# Designing a minibinder for dynein light chain

The target is dynein light chain from Macrostomum lignano.

Target sequence: MSLYSSNSVLAGQHSAAGSMDEEVKRNVLEVIQLACDTHGNSREAVARSIKQQLDRQLAPNWQVIVGKTFVCNVSYEKSTLGYFEVGPHKVVVFKAACF

Starting binder: MEKEYVKANIEFLKELKKFKDLYRLIIEFKDKNGKEPTNQIISDKEFVEELKKLFKEDLKNAYIHIEPFKLKEEQ

Predicted starting complex, target first:
Amino acid sequence: MSLYSSNSVLAGQHSAAGSMDEEVKRNVLEVIQLACDTHGNSREAVARSIKQQLDRQLAPNWQVIVGKTFVCNVSYEKSTLGYFEVGPHKVVVFKAACF
Amino acid sequence: MEKEYVKANIEFLKELKKFKDLYRLIIEFKDKNGKEPTNQIISDKEFVEELKKLFKEDLKNAYIHIEPFKLKEEQ
Repeated sequence: MSLYSSNSVLAGQHSAAGSMDEEVKRNVLEVIQLACDTHGNSREAVARSIKQQLDRQLAPNWQVIVGKTFVCNVSYEKSTLGYFEVGPHKVVVFKAACF
Repeated sequence: MEKEYVKANIEFLKELKKFKDLYRLIIEFKDKNGKEPTNQIISDKEFVEELKKLFKEDLKNAYIHIEPFKLKEEQ
């Protein structure tokens, strides 16, 4: 039986039950840092770069949000949600629950 | 073999108050097994329009739209 659970992650905090494994988180952070180093201030280009690399390295269907000021409410495959702050960018990554 | 799905809400409410006008980007899937909006992002107009373009390129099976959003004041 599939289980759905709901968790809330408060702004400026990095806690959510069933979030990303530490090894995966480290790999994702490296991808994000490279994208930011390569594309600088273009949040669109950074987001595209991150998605391309995550889909290639960690299997498809990653969604990436790169911004400064936003709220998101997302449904994600268990253990795939990550939140990162790199330079001026706030980055949310997850595998979408889309079919 | 069923996938487990979790919902999360990631908020930067203090920063949102800086915007006079807010908008909600809504991503809904065409296969309607329920009434759940799957993903929502709230921000200023420029950002949600940017995200709409990006998600539209990638999520061909989703209905994606933007609506105005107002923060509720709680006393």

All structures and binding changes here are computed predictions, not measurements.

## Step 1: K3E and F12L

The starting binder is our first template, the design to beat. The substitutions are K to E at position 3, which grazes target E77, and F to L at position 12, which rests against target Y83 and K90. The pair is predicted to neither help nor hurt binding, so the template stays.

E3 finds no stable partner and L12 moves to target V71. The binder repositions, losing its E4 contacts with target K78.

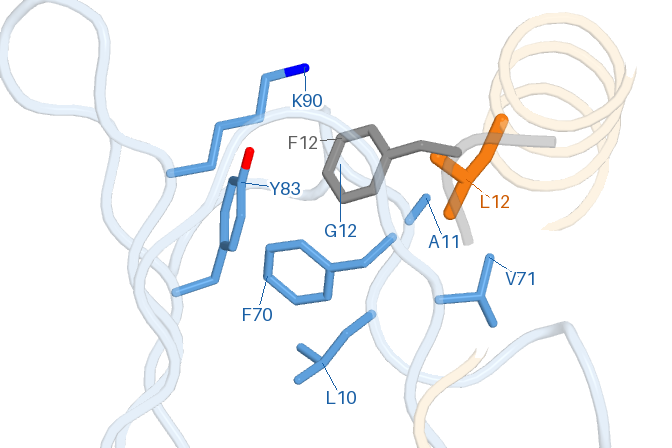
F12L near target V71, Y83 and K90, with the old side chain gray, the new one orange and target residues blue. Each close-up shows one of several predicted models, with close polar atoms joined by dashes; the text goes by what most predictions agree on, which may be fewer bonds.

## Step 2: K3P and I42L

Next come K to P at position 3, beside target E77, and I to L at position 42, whose backbone hydrogen-bonds to target V71. The binder is expected to bind about as tightly, and neither is kept.

P3 leans on E77, while L42 preserves the backbone bond, which needs no particular side chain.

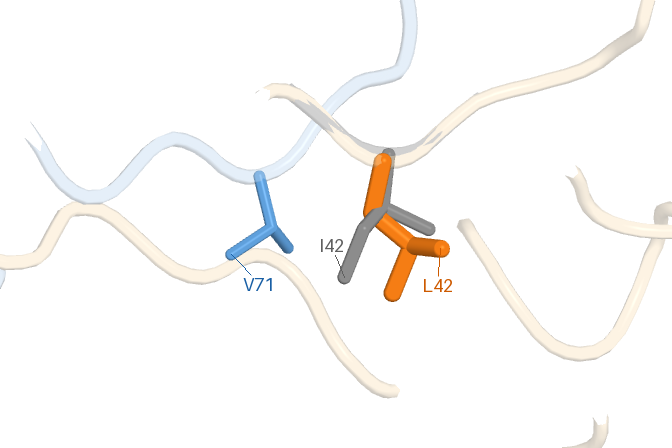
I42L beside target V71.

## Step 3: V6Y and P37R

We change V to Y at position 6, a first-strand residue touching target Y76 and K78, and P to R at position 37, which has no lasting contact. The predicted outcome is an improvement, and this becomes the template.

Y6 keeps valine's contacts and reaches target N7, while R37 only brushes target S75. Binder Y5 gains a hydrogen bond to the target's A96 backbone. The larger ring plausibly covers more surface, though either substitution could be responsible.

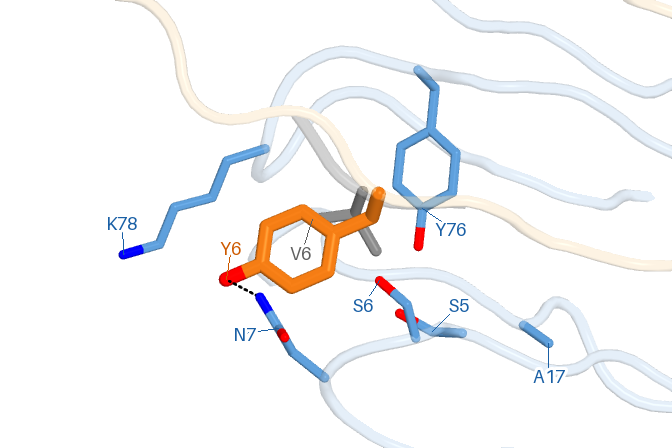
V6Y among target N7, Y76 and K78.

## Step 4: Y5H and L16F

Y to H at position 5 replaces a ring contacting target Y76, E77 and A96. L to F at position 16 enlarges a helix residue against target T69, F70 and V71. The pair seems binding-neutral in the model and is dropped.

H5 trades the A96 hydrogen bond for one to target S75, and F16 adds target L3. Gains and losses may cancel.

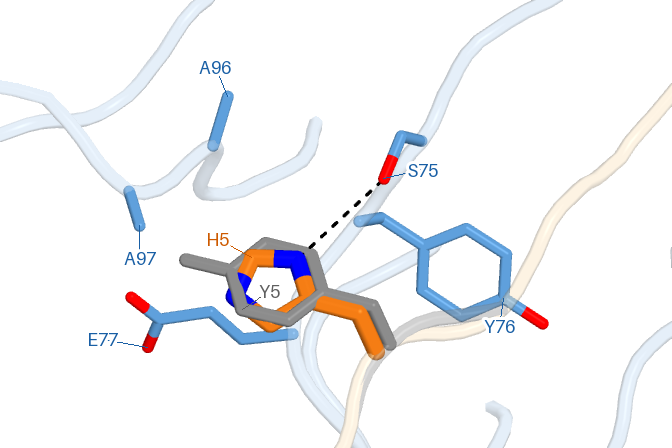
Y5H near target S75, Y76, E77 and A96.

## Step 5: E11F and F55K

Here we try E to F at position 11, against target V71, and F to K at position 55, a second-helix residue skimming target Q63, V64 and I65. Predicted affinity falls sharply, so the template stands.

The model cannot place this binder reliably, leaving no contacts to interpret. Swapping a hydrophobic ring for a charge might destabilize the helix's packing, but that is a guess.

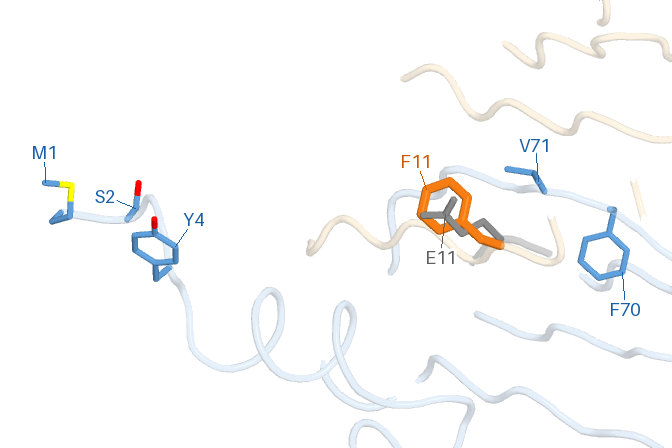
E11F near target F70 and V71.

## Step 6: K7Y and E50R

K to Y at position 7 alters a hydrogen-bond donor to target N73, and E to R at position 50 alters the salt-bridge partner of target R43. Together they hurt predicted binding badly and are discarded.

Y7 lies against target S75 without the N73 bond, and R50 merely grazes target E44. Losing both polar links, with a positive charge now near R43, likely explains it.

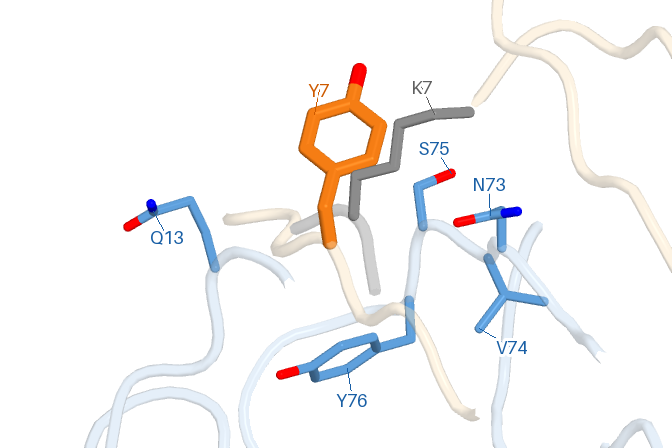
K7Y beside target N73 and S75.

## Step 7: K7I and N39P

Now it is K to I at position 7, the N73 partner, and N to P at position 39, which touches target V74 and hydrogen-bonds to the S75 backbone. The binder is expected to bind much less tightly, and we keep the template.

I7 and P39 still touch N73 and V74, but both hydrogen bonds vanish. Proline also lacks a backbone NH and may distort the binder's third strand.

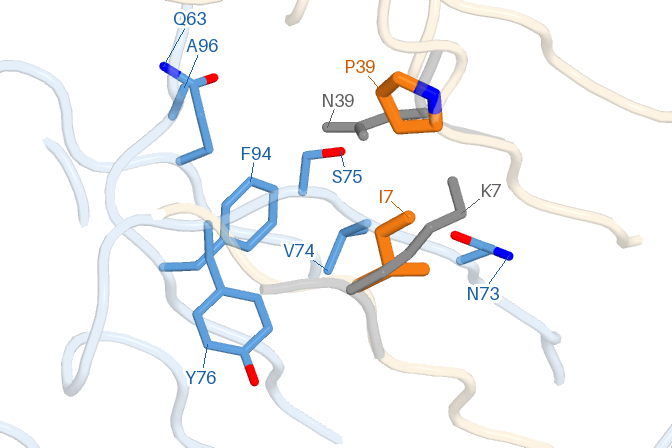
K7I and N39P along target N73, V74 and S75.

## Step 8: Y5T and E50Q

The substitutions are Y to T at position 5, against target Y76, E77 and A96, and E to Q at position 50, paired with target R43. Predicted binding declines, so neither is adopted.

T5 touches target S75 and A97 instead, and neutral Q50 cannot form the salt bridge. Since histidine at 5 was tolerated in step 4, the lost charge is a reasonable suspect, although threonine also removes the ring.

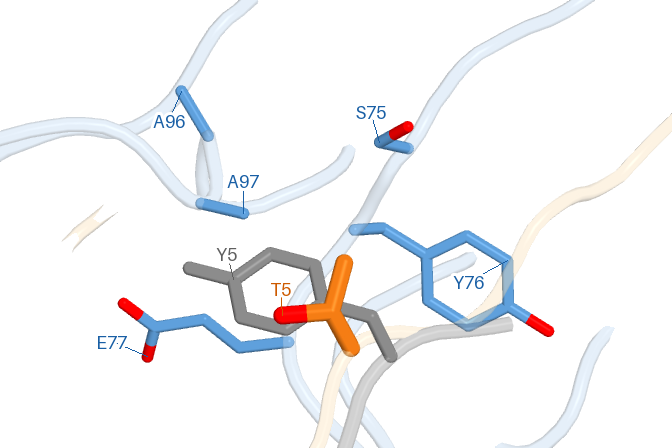
Y5T near target S75, Y76, A96 and A97.

## Step 9: F12L and K53E

F to L at position 12, touching target K90, returns alongside K to E at position 53, which bridges to target E44 and lies near R48. This seems to hurt binding in the model, and the template holds.

L12 still meets K90, but E53 disengages. F12L was tolerated in step 1, in another background, so suspicion falls on placing a negative charge near E44.

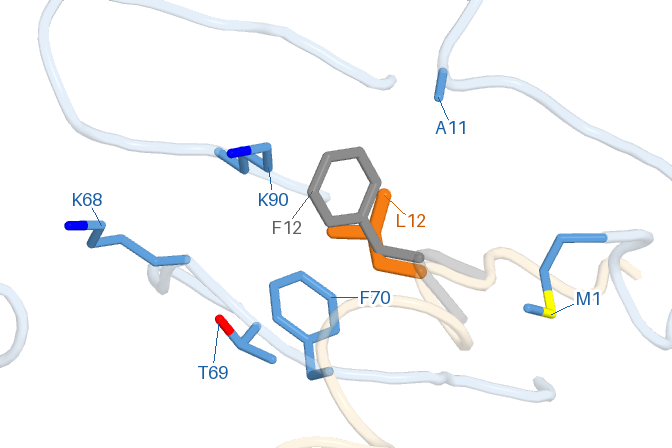
F12L near target F70 and K90.

## Step 10: F29Y and L59H

We test F to Y at position 29, a second-strand residue against target A96 and A97, and L to H at position 59, against target Q63 and F99. The pair lowers predicted affinity and is set aside.

H59 gains a hydrogen bond to Q63, but Y29 shifts to F99 and binder Y5 loses target Y76 and A96. Added polarity may suit the target's hydrophobic tail poorly.

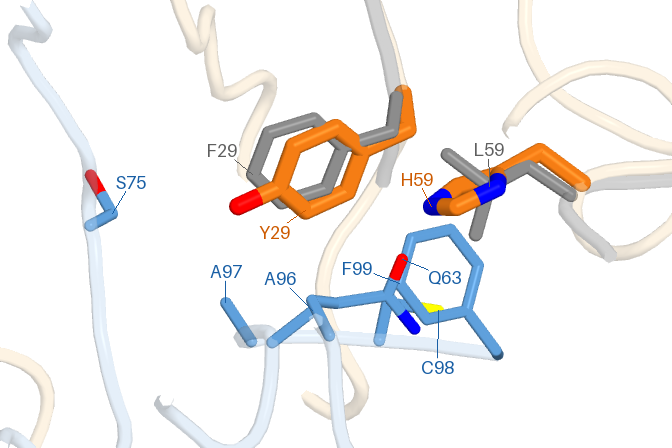
F29Y and L59H around target Q63, A96, A97 and F99.

## Step 11: K7R and I10L

K to R at position 7 changes the N73 partner again, and I to L at position 10 changes a residue against target C72 and V92. The pair helps predicted binding and becomes the template.

R7 hydrogen-bonds to N73's backbone and side chain and to S75, while binder N9 also engages N73. L10 retains isoleucine's contacts. Arginine's branched, donor-rich tip is the likelier contributor, though it is not tested alone.

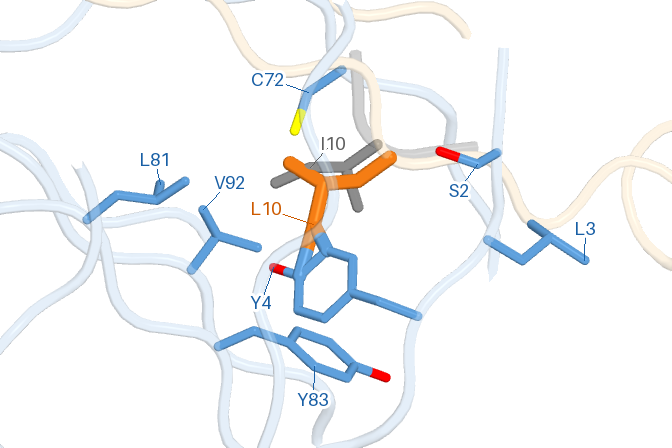
I10L near target C72 and V92.

## Step 12: N9K and Q40T

Next are N to K at position 9 and Q to T at position 40. Both hydrogen-bond to target N73, the latter through its backbone. The binder is expected to bind about as tightly, leaving the template in place.

K9 turns to target V71 and T40 keeps the backbone bond, suggesting that N9's bond is dispensable.

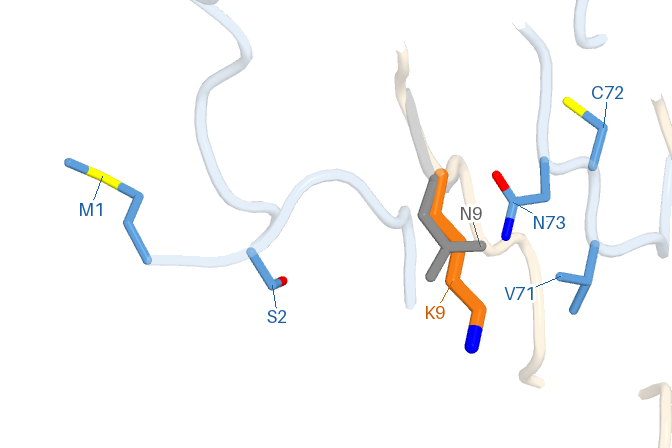
N9K near target V71 and N73.

## Step 13: I42V and K53Y

We make I to V at position 42, against target V71, and K to Y at position 53, paired with target E44. Predicted binding shows no real change, so neither carries forward.

V42 keeps the backbone bond, while Y53 only skims target E44 and R48. That salt bridge appears optional, so step 9 may reflect repulsion more than its loss.

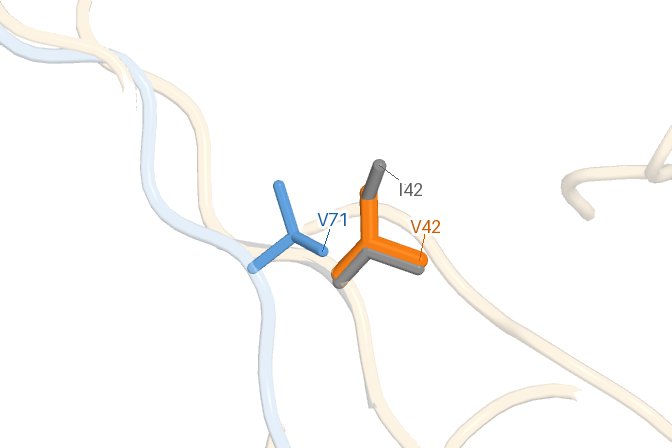
I42V beside target V71.

## Step 14: F29I and L59V

F to I at position 29 shrinks the residue against target A96 and A97, and L to V at position 59 shrinks the one against target Q63. The pair seems to hurt modelled binding severely and is dropped.

I29 moves to target C98, V59 hardly reaches Q63, and binder Y5 loses A96. Both remain hydrophobic, so with step 10 this suggests that shape matters too.

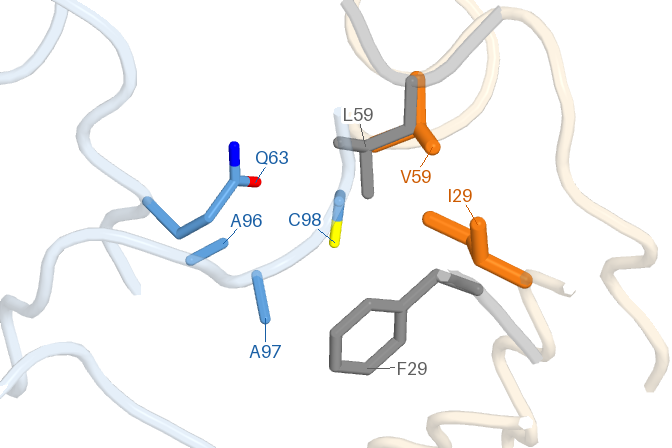
F29I and L59V near target Q63, A96, A97 and C98.

## Step 15: K30W and R37L

Here come K to W at position 30, which grazes target A97 and C98, and R to L at position 37, which grazes target S75. They lower predicted affinity greatly, and the template remains.

Both new residues make only glancing contact, yet the binder repositions and its Y5 loses target S75 and A96. The local contacts do not explain so large a drop.

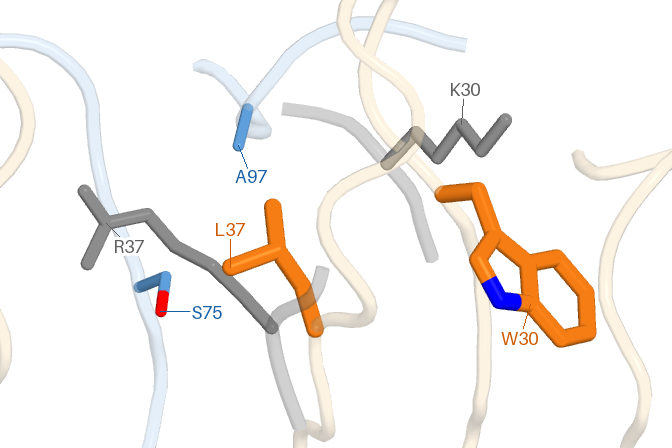
K30W and R37L near target S75 and A97.

## Step 16: L10F and K32E

The substitutions are L to F at position 10, against target C72 and V92, and K to E at position 32, which bridges to target E77 and touches A97 and C98. Overall they neither help nor hurt predicted binding and are not kept.

F10 additionally reaches target L81 and Y83, while E32 loses the bridge and binder Y5 loses A96. Better hydrophobic filling may offset those losses.

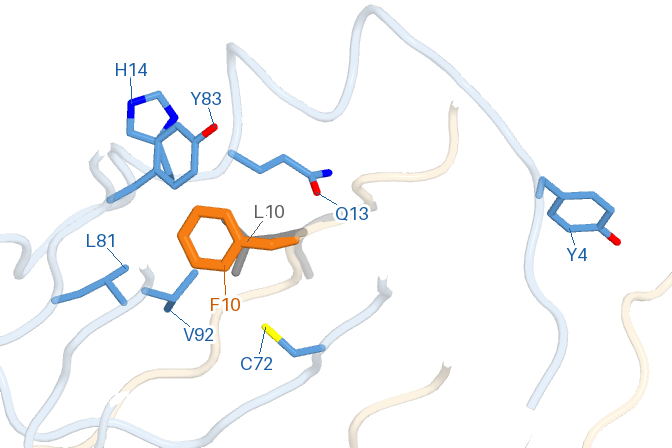
L10F among target C72, L81, Y83 and V92.

## Step 17: Y6F and R7K

Y to F at position 6 alters the ring touching target A17, G18, Y76 and K78. R to K at position 7 alters the partner of target N73 and S75. The binder is expected to bind less tightly, so the template stays.

F6 loses G18, and K7 hydrogen-bonds only to N73's side chain. This fits a role for arginine, though the missing tyrosine hydroxyl may also matter.

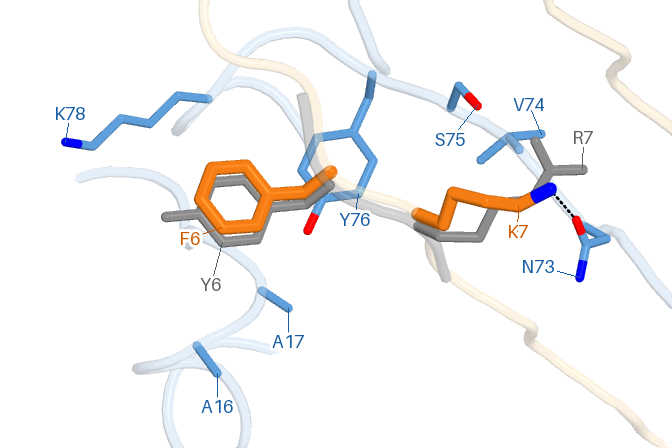
Y6F and R7K near target A17, N73, S75 and Y76.

## What this target wants

The best design comes from step 11. It carries V6Y, K7R, I10L and P37R and is predicted to bind far better than the start.

Final binder: MEKEYYRANLEFLKELKKFKDLYRLIIEFKDKNGKERTNQIISDKEFVEELKKLFKEDLKNAYIHIEPFKLKEEQ

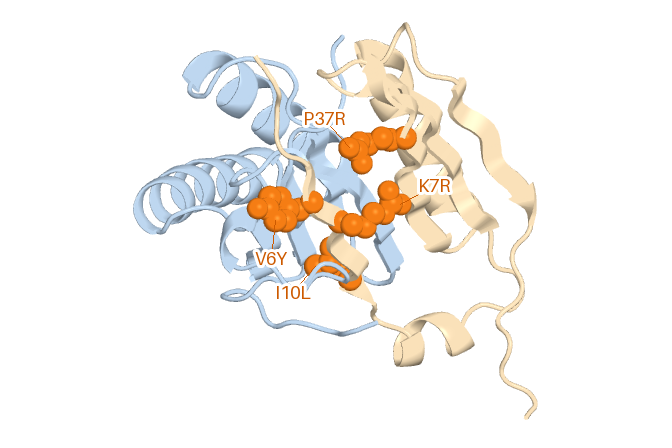
The final complex, with the target pale blue, the binder pale orange and changed side chains as orange spheres.

The predictions favor binder strands that pair with the target's V71 to K78 stretch through backbone hydrogen bonds at positions 4, 6, 8, 10, 40 and 42. Along them, they prefer a ring at 5, tyrosine at 6, arginine at 7 for target N73 and S75, a hydrophobic residue at 10, and asparagine at 39. Binder F29 and L59 appear to suit the target's tail and Q63.

On the second helix, the modelled interface keeps binder F47 and L51 against target I65, with acidic residues at 50, 57 and 58 facing target R43, R48 and K51.

Because substitutions came in pairs, the cautions are tentative. The predictions disfavor nonpolar or aromatic residues at 7, proline at 39, removing the acid at 50, an acid at 53, and smaller or more polar residues at 29 and 59. They also argue against E11F with F55K, and K30W with R37L.